User: The target is an XRE family transcriptional regulator from an unclassified Methylobacterium, possibly just one domain: MSRNDFENSRILKSIADALGTEPAAFYIDEGLPSKALEIRELLESFDRIKDSSDRRICLDFINSVVARQGAVPDGS

My starting design is an 83-residue minibinder: SSEKIIEKLLNALTEFVEAKEEGELSEENVEFLLSALLKAFSKLVKADPDAAKKFEKHFKGLPPEVQEKIGKYVTILIAAVSN

Predicted starting complex, target first:
Amino acid sequence: MSRNDFENSRILKSIADALGTEPAAFYIDEGLPSKALEIRELLESFDRIKDSSDRRICLDFINSVVARQGAVPDGS
Amino acid sequence: SSEKIIEKLLNALTEFVEAKEEGELSEENVEFLLSALLKAFSKLVKADPDAAKKFEKHFKGLPPEVQEKIGKYVTILIAAVSN
Repeated sequence: MSRNDFENSRILKSIADALGTEPAAFYIDEGLPSKALEIRELLESFDRIKDSSDRRICLDFINSVVARQGAVPDGS
Repeated sequence: SSEKIIEKLLNALTEFVEAKEEGELSEENVEFLLSALLKAFSKLVKADPDAAKKFEKHFKGLPPEVQEKIGKYVTILIAAVSN
């Protein structure tokens, strides 16, 4: 068993143990939901932005999109 | 009992992040385990409507070094179950 396979199995057992279930329950192929993938990508990319004013620009854009969707849910 | 489940999930999350940072997980393993963590967290939230709040409270009680290490993934889990 490779180091990667050993660590994967050990951690999966910890997750299964937390729920009181068997590790086999997690082999159903659902994958990550697209929202979780988008959030992971967002946070990893944001973390790479060195300039805080650039981070502010990103946040302002996101907030403007949120405000637009809240004002006109059907048309925007 | 939800508190015990929360403590075990936070421990499992910490083990996941440590293994990932030490290069001990392939990208396929990272995606698989994160999916498993999300499934586990989703089941907890479905069973206890206050679970996300309790999870965040337990997270904030961890040592600051651990909080810095796992905080991004706590955010991913909470955001992924929020609609």

Where does it sit?

Model: Binder helices 1 and 2 lie against a target helix bearing I11, L12, I15 and L19, and reach nearby F26. Binder helices 2 and 4 also meet the target's stretch from L32 to L43, which includes R40. Every reported effect rests on a computed assessment of a predicted structure; nothing is measured.

User: What happens if the binder gets A to F at position 19, S to L at 35, A to L at 36 and I to W at 76?

Model: This mutant is predicted to bind worse, and has no reliable pose. Originally, binder A36 rests against target I15 and F26, and I76 against target R40 and L43. All four replacements are larger, so crowding is plausible, but none can be singled out.

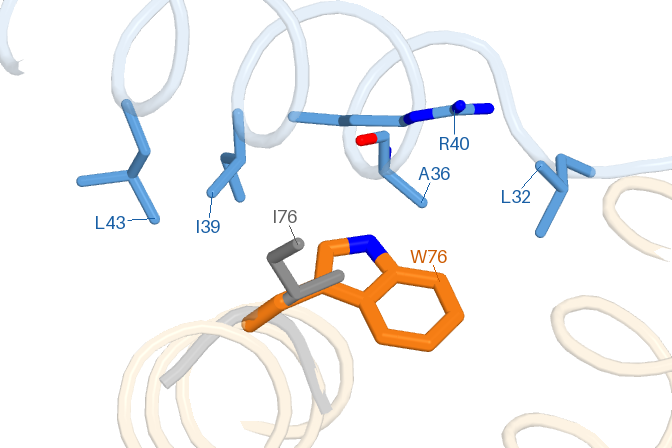
I to W at position 76, overlaid on the earlier pose near target I39, R40 and L43, with the old side chain gray, the new one orange and target residues blue. In every panel, a dashed line is a polar contact in that particular model; some don't hold up in repeat predictions, and the text doesn't count them.

User: And A to Q at position 12, L to V at 25, E to L at 31 and A to I at 40?

Model: These are predicted to weaken binding greatly, leaving the binder's placement uncertain. In the baseline, A12 nestles against target S14 and I15, and A40 against target L19. Those spots may have little room for longer side chains.

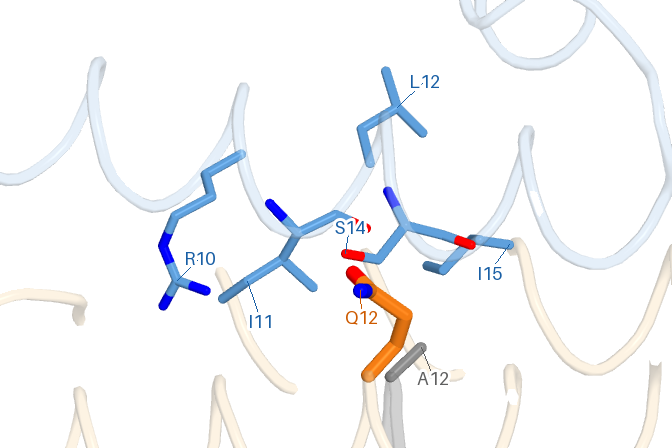
A to Q at position 12, overlaid on the earlier pose near target I11, S14 and I15.

User: What about K to L at position 8, E to Q at 31, L to M at 34 and L to V at 38?

Model: The set is predicted to be tolerated, with no gain. Binder position 8 loses its salt bridge to target D17 but still touches A18. Binder Q31 reaches target L37, M34 shifts from target L32 to R40, and V38 meets target P33 and A36. Gains and losses may cancel, and the baseline stays.

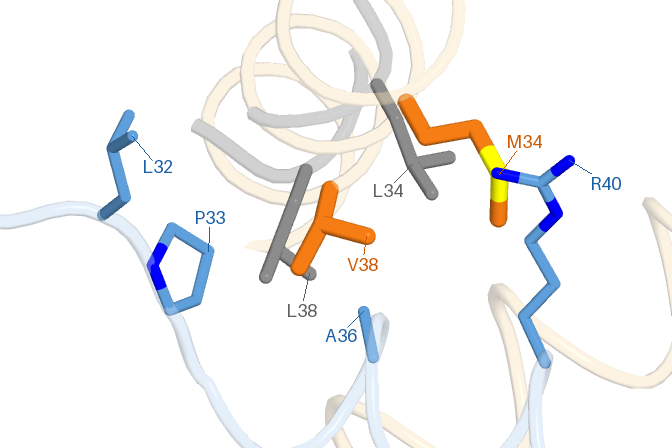
L to V at position 38 and L to M at 34, with target L32, P33, A36 and R40.

User: S to T at position 26 with A to V at 79?

Model: The pair is predicted to strengthen binding and becomes the baseline. Binder T26, a methyl group larger, rests on target N4, which serine only grazes, and E24 gains a backbone hydrogen bond there. Position 79 loses its steady contacts with target K35 and I39. Better seating of the loop may explain the gain, though neither mutation is tested alone.

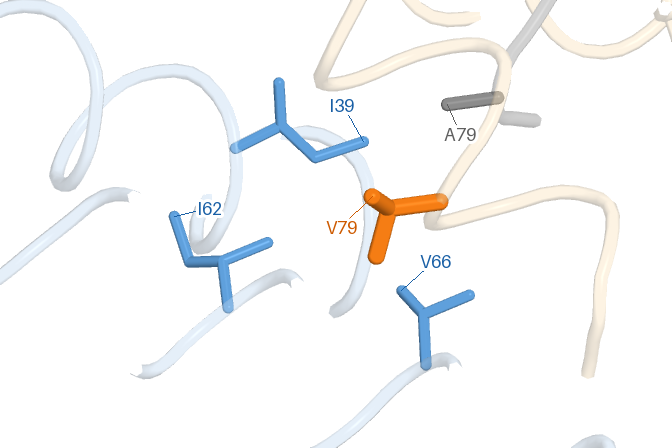
A to V at position 79, with target I39, I62 and V66.

User: Take L to W at position 33, L to V at 37, L to W at 38 and S to F at 82.

Model: Together they are predicted to destabilize the complex. Binder W33 touches the same target N8, I11 and L12 as leucine, and W38 spreads over target G31 to P33. The shorter V37 lets go of target I15, however, and helix 1 contacts shift. Added bulk apparently does not compensate.

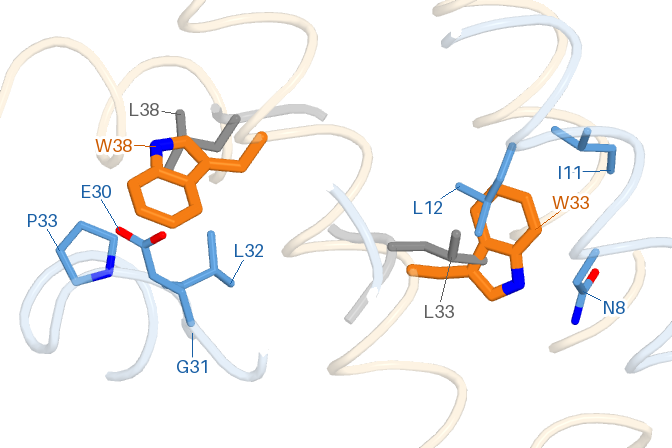
L to W at positions 33 and 38, with target N8, I11, L12 and L32.

User: How about just E to D at position 24?

Model: It is predicted to leave binding about the same, so it is not kept. Either acid in this binder loop forms a salt bridge with target R3 and a backbone hydrogen bond with N4. Aspartate also sits near the like-charged target E7.

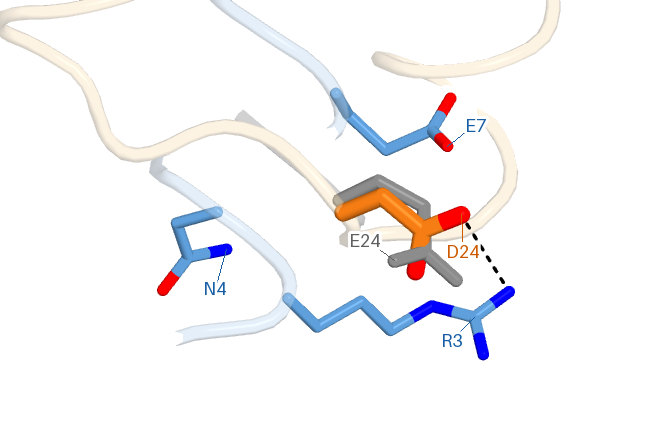
E to D at position 24, with target R3, N4 and E7.

User: A to I at position 19, F to L at 32, L to G at 33 and K to S at 39?

Model: This combination is predicted to be severely damaging, with no dependable pose. In the baseline, F32 covers target L12, F26 and Y27, while L33 covers target N8, I11 and L12. Shrinking both probably strips away hydrophobic packing, and glycine may also loosen the helix.

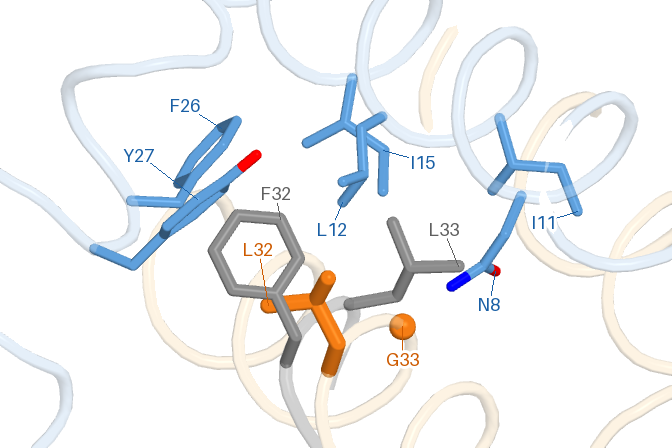
F to L at position 32 and L to G at 33, with target I11, L12, F26 and Y27.

User: What do L to I at position 38 and S to L at 42 do?

Model: They are predicted to be neutral, and the baseline stands. Binder position 38 trades target L32 for R40, and L42 reaches target P33, where serine has no lasting contact. Losses elsewhere, including binder I76 against target I39, may offset that packing.

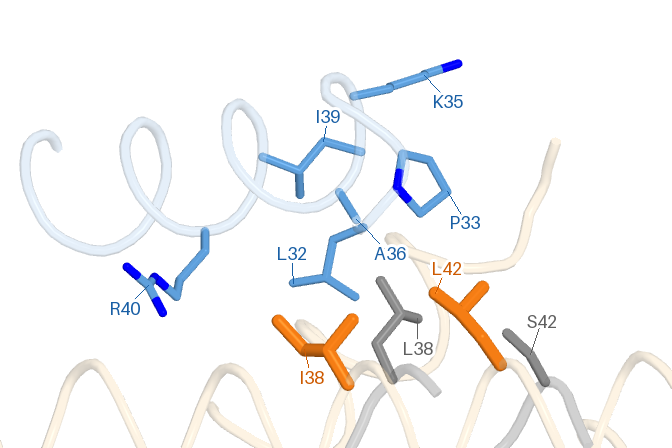
L to I at position 38 and S to L at 42, with target L32, P33 and R40.

User: And N to A at position 29 with I to L at 76?

Model: The mutant is predicted to bind far worse, without a trustworthy pose. Baseline N29 lies against target N8, and I76 against target I39 and L43. Losing a polar group or reshaping the hydrophobic contact could each be responsible.

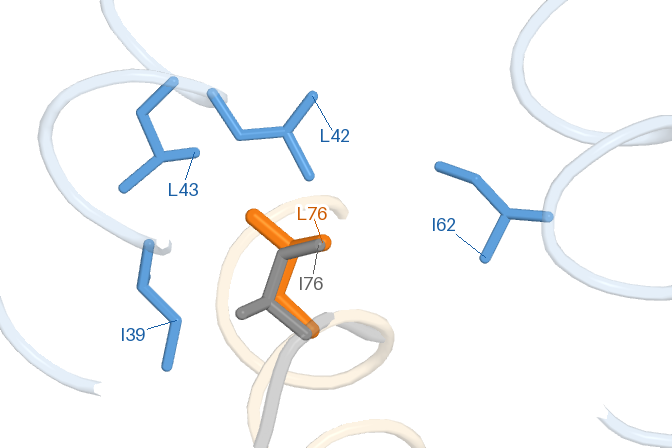
I to L at position 76, with target I39, L42 and L43.

User: E to Q at position 24 and L to Y at 34?

Model: Both are predicted to be tolerated together, though the baseline remains. Uncharged binder Q24 gives up the salt bridge to target R3 but keeps the backbone hydrogen bond to N4, suggesting the charge is dispensable. Binder Y34 leans on target R40 as leucine does.

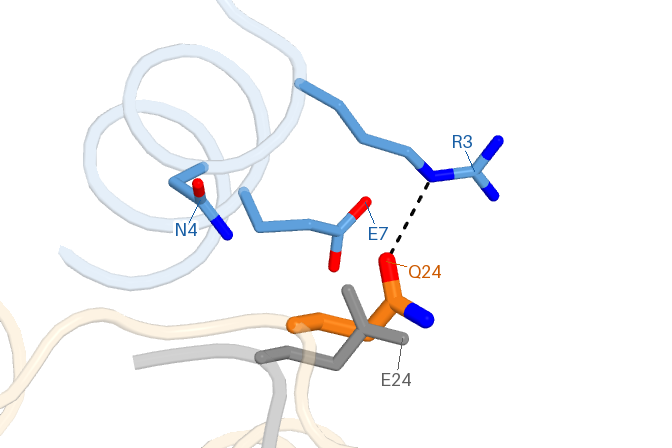
E to Q at position 24, with target R3, N4 and E7.

User: Consider E to L at position 27, E to Q at 31, K to L at 39 and A to Q at 80.

Model: These are predicted to weaken binding. Binder L39 settles against target F26, but position 27 loses its salt bridge to target R40, position 31 leaves target L37, and position 80 loses a backbone hydrogen bond to target K35. The losses seem to outweigh the new packing.

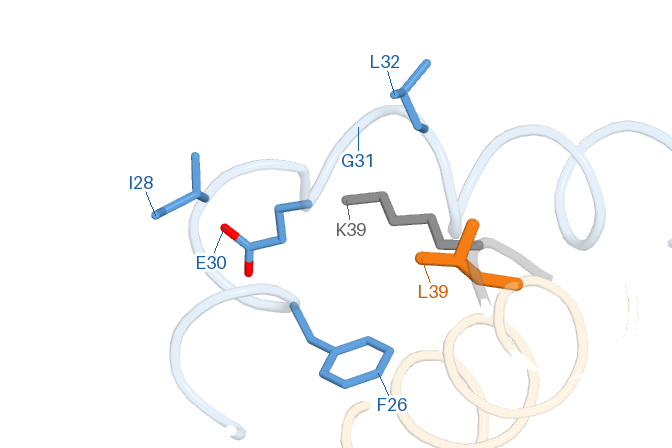
K to L at position 39, with target F26, I28 and E30.

User: What about I to T at position 5?

Model: Predicted binding hardly changes, and the mutation is dropped. Binder I5 only brushes target A18 and L19, and threonine brushes A18, so there is probably little hydrophobic contact to lose.

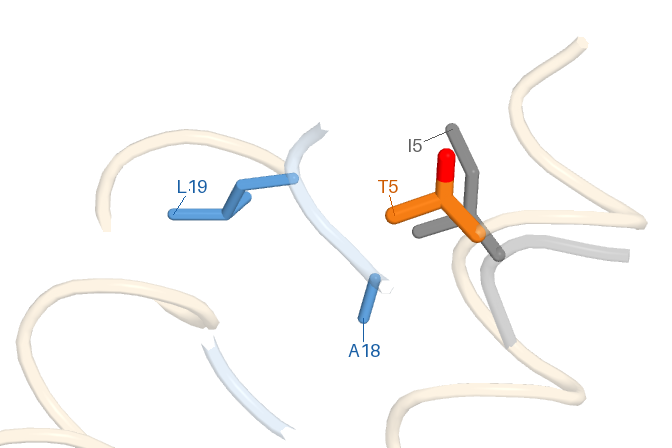
I to T at position 5, with target A18 and L19.

User: L to S at position 34 with D to G at 50?

Model: This pair is predicted to stabilize the complex, giving a new baseline. Where leucine simply rests on target R40, binder S34 hydrogen bonds to it, including through backbone, and neighboring S35 bonds to it too. Arginine is a good donor for such small polar partners. Binder position 50 makes no steady target contact either way, so serine is the likelier cause, though it is not isolated.

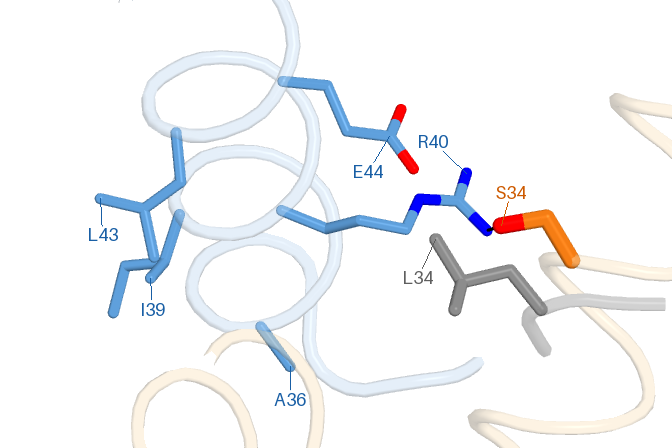
L to S at position 34, with target R40, L43 and E44.

User: And S to N at position 35?

Model: On its own, this is predicted to be advantageous, and it joins the baseline. Binder N35 keeps the hydrogen bond to target R40 and adds packing against target L32. The longer amide seems able to serve both partners.

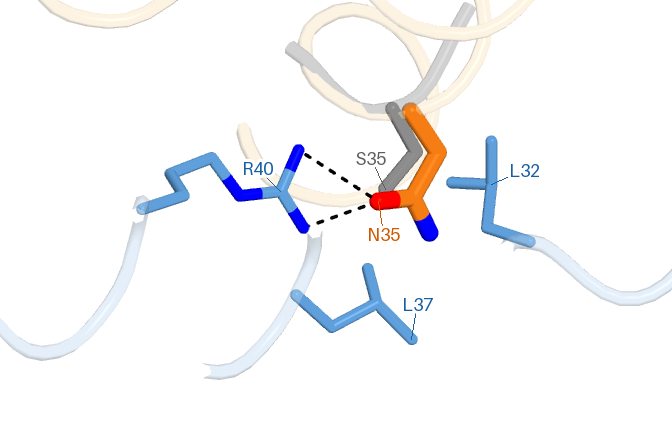
S to N at position 35, with target L32, L37 and R40.

User: What about E to D at position 24, N to S at 29, S to L at 42 and S to A at 82?

Model: The mutant is predicted to bind better, and all four carry forward. Binder S29 adds a hydrogen bond to target N8, and L42 gains hydrophobic contact with target P33. Binder D24 keeps its salt bridge to target R3, while position 82 stays clear of the target. D24 and L42 each appear in an earlier neutral mutant, which hints at S29, but the combination may matter.

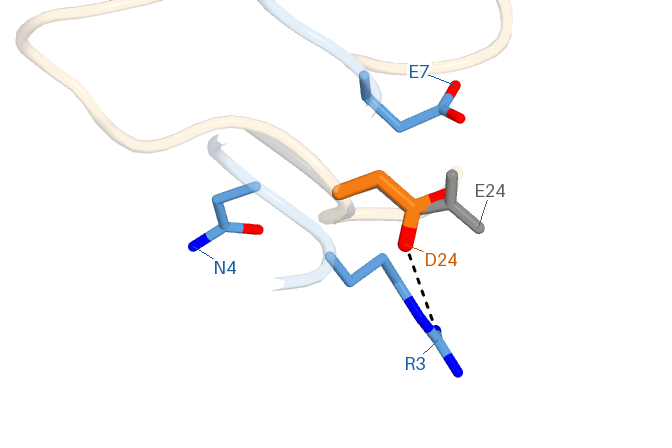
E to D at position 24, with target R3, N4 and E7.

User: L to F at position 37 and L to I at 38?

Model: They are predicted to destabilize the complex. Binder F37 touches target I11 as well as I15, and I38 adds target R40 to L32. Yet binder A12 leaves target I15, L25 leaves target I11, and S29 loses its hydrogen bond to target N8. The ring may displace its neighbors.

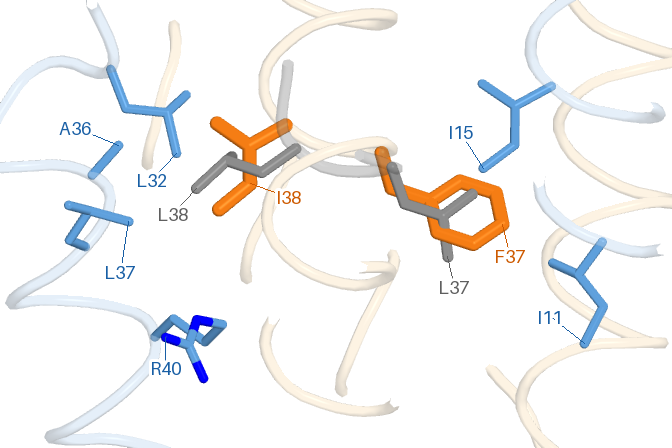
L to F at position 37 and L to I at 38, with target I11, I15, L32 and R40.

User: How do T to D at position 26, S to L at 34, N to E at 35 and I to V at 76 fare?

Model: They are predicted to weaken binding sharply. Binder D26 forms a backbone hydrogen bond to target N4, and E35 a salt bridge to target R40. However, L34 exchanges serine's hydrogen bonds with that arginine for packing, and the shorter V76 retains only target L43. An opposite charge apparently cannot rescue the set.

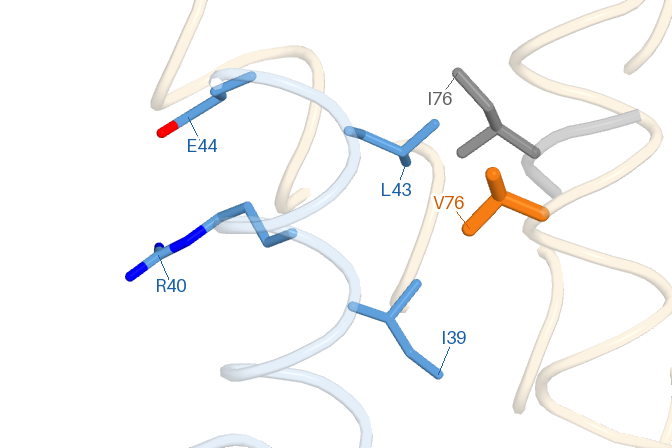
I to V at position 76, with target I39, R40 and L43.

User: L to I at position 38 with A to R at 40?

Model: The pair is predicted to be highly damaging, and no convincing pose emerges. In the baseline, L38 touches target L32 and A40 touches target L19. Isoleucine at 38 is tolerated in an earlier mutant, so suspicion falls on forcing a long, charged arginine against that leucine at target position 19.

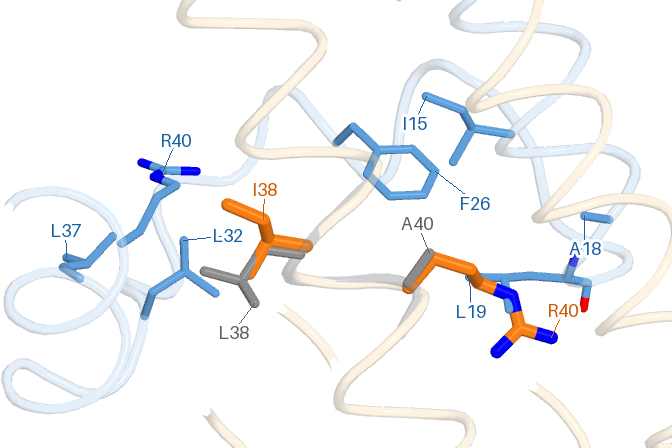
L to I at position 38 and A to R at 40, overlaid on the earlier pose near target L19, F26 and L32.

User: And K to F at position 39?

Model: This single mutation is predicted to weaken binding. Both binder side chains lie against target F26 and L32, so the contacts do not explain the drop.

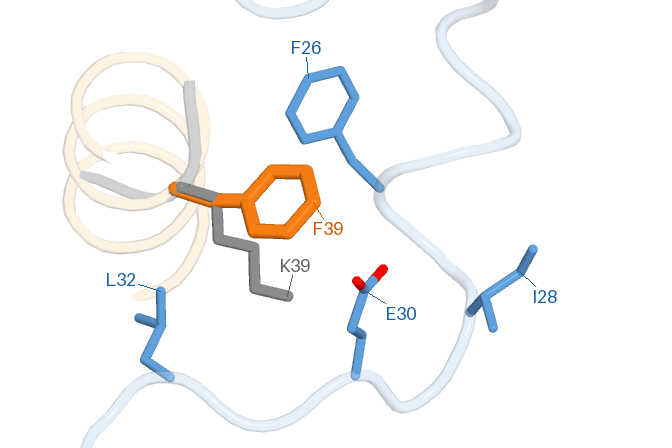
K to F at position 39, with target F26, I28, E30 and L32.

User: Which design is best overall?

Model: It is the baseline carrying D24, T26, S29, S34, N35, L42, G50, V79 and A82: SSEKIIEKLLNALTEFVEAKEEGDLTEESVEFLSNALLKAFLKLVKADPGAAKKFEKHFKGLPPEVQEKIGKYVTILIVAVAN

It is predicted to bind far better than the start, with a confidently modelled interface.

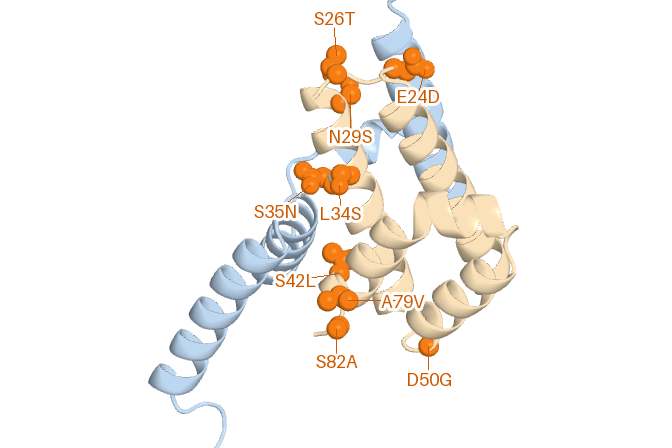
The final complex, with the target pale blue, the binder pale orange and side chains that differ from the start as orange spheres.

User: So what does this target want from a binder?

Model: The predictions favor a hydrophobic center, with binder F32, L33 and L37 covering target I11, L12, I15, F26 and Y27, flanked by small alanines at binder positions 12, 36 and 40. Binder I76 supplies a second patch around target L43, and L42 reaches target P33.

Around these, they favor compact polar side chains: binder S34 and N35 for target R40, S29 for target N8, and T26 beside target N4. Binder positions 5, 8 and 24 appear forgiving.

They disfavor phenylalanine in place of binder K39. Mutants that enlarge those alanines, shrink F32 and L33, or replace L37 or I76 also fare worse, although that evidence comes from combined mutations.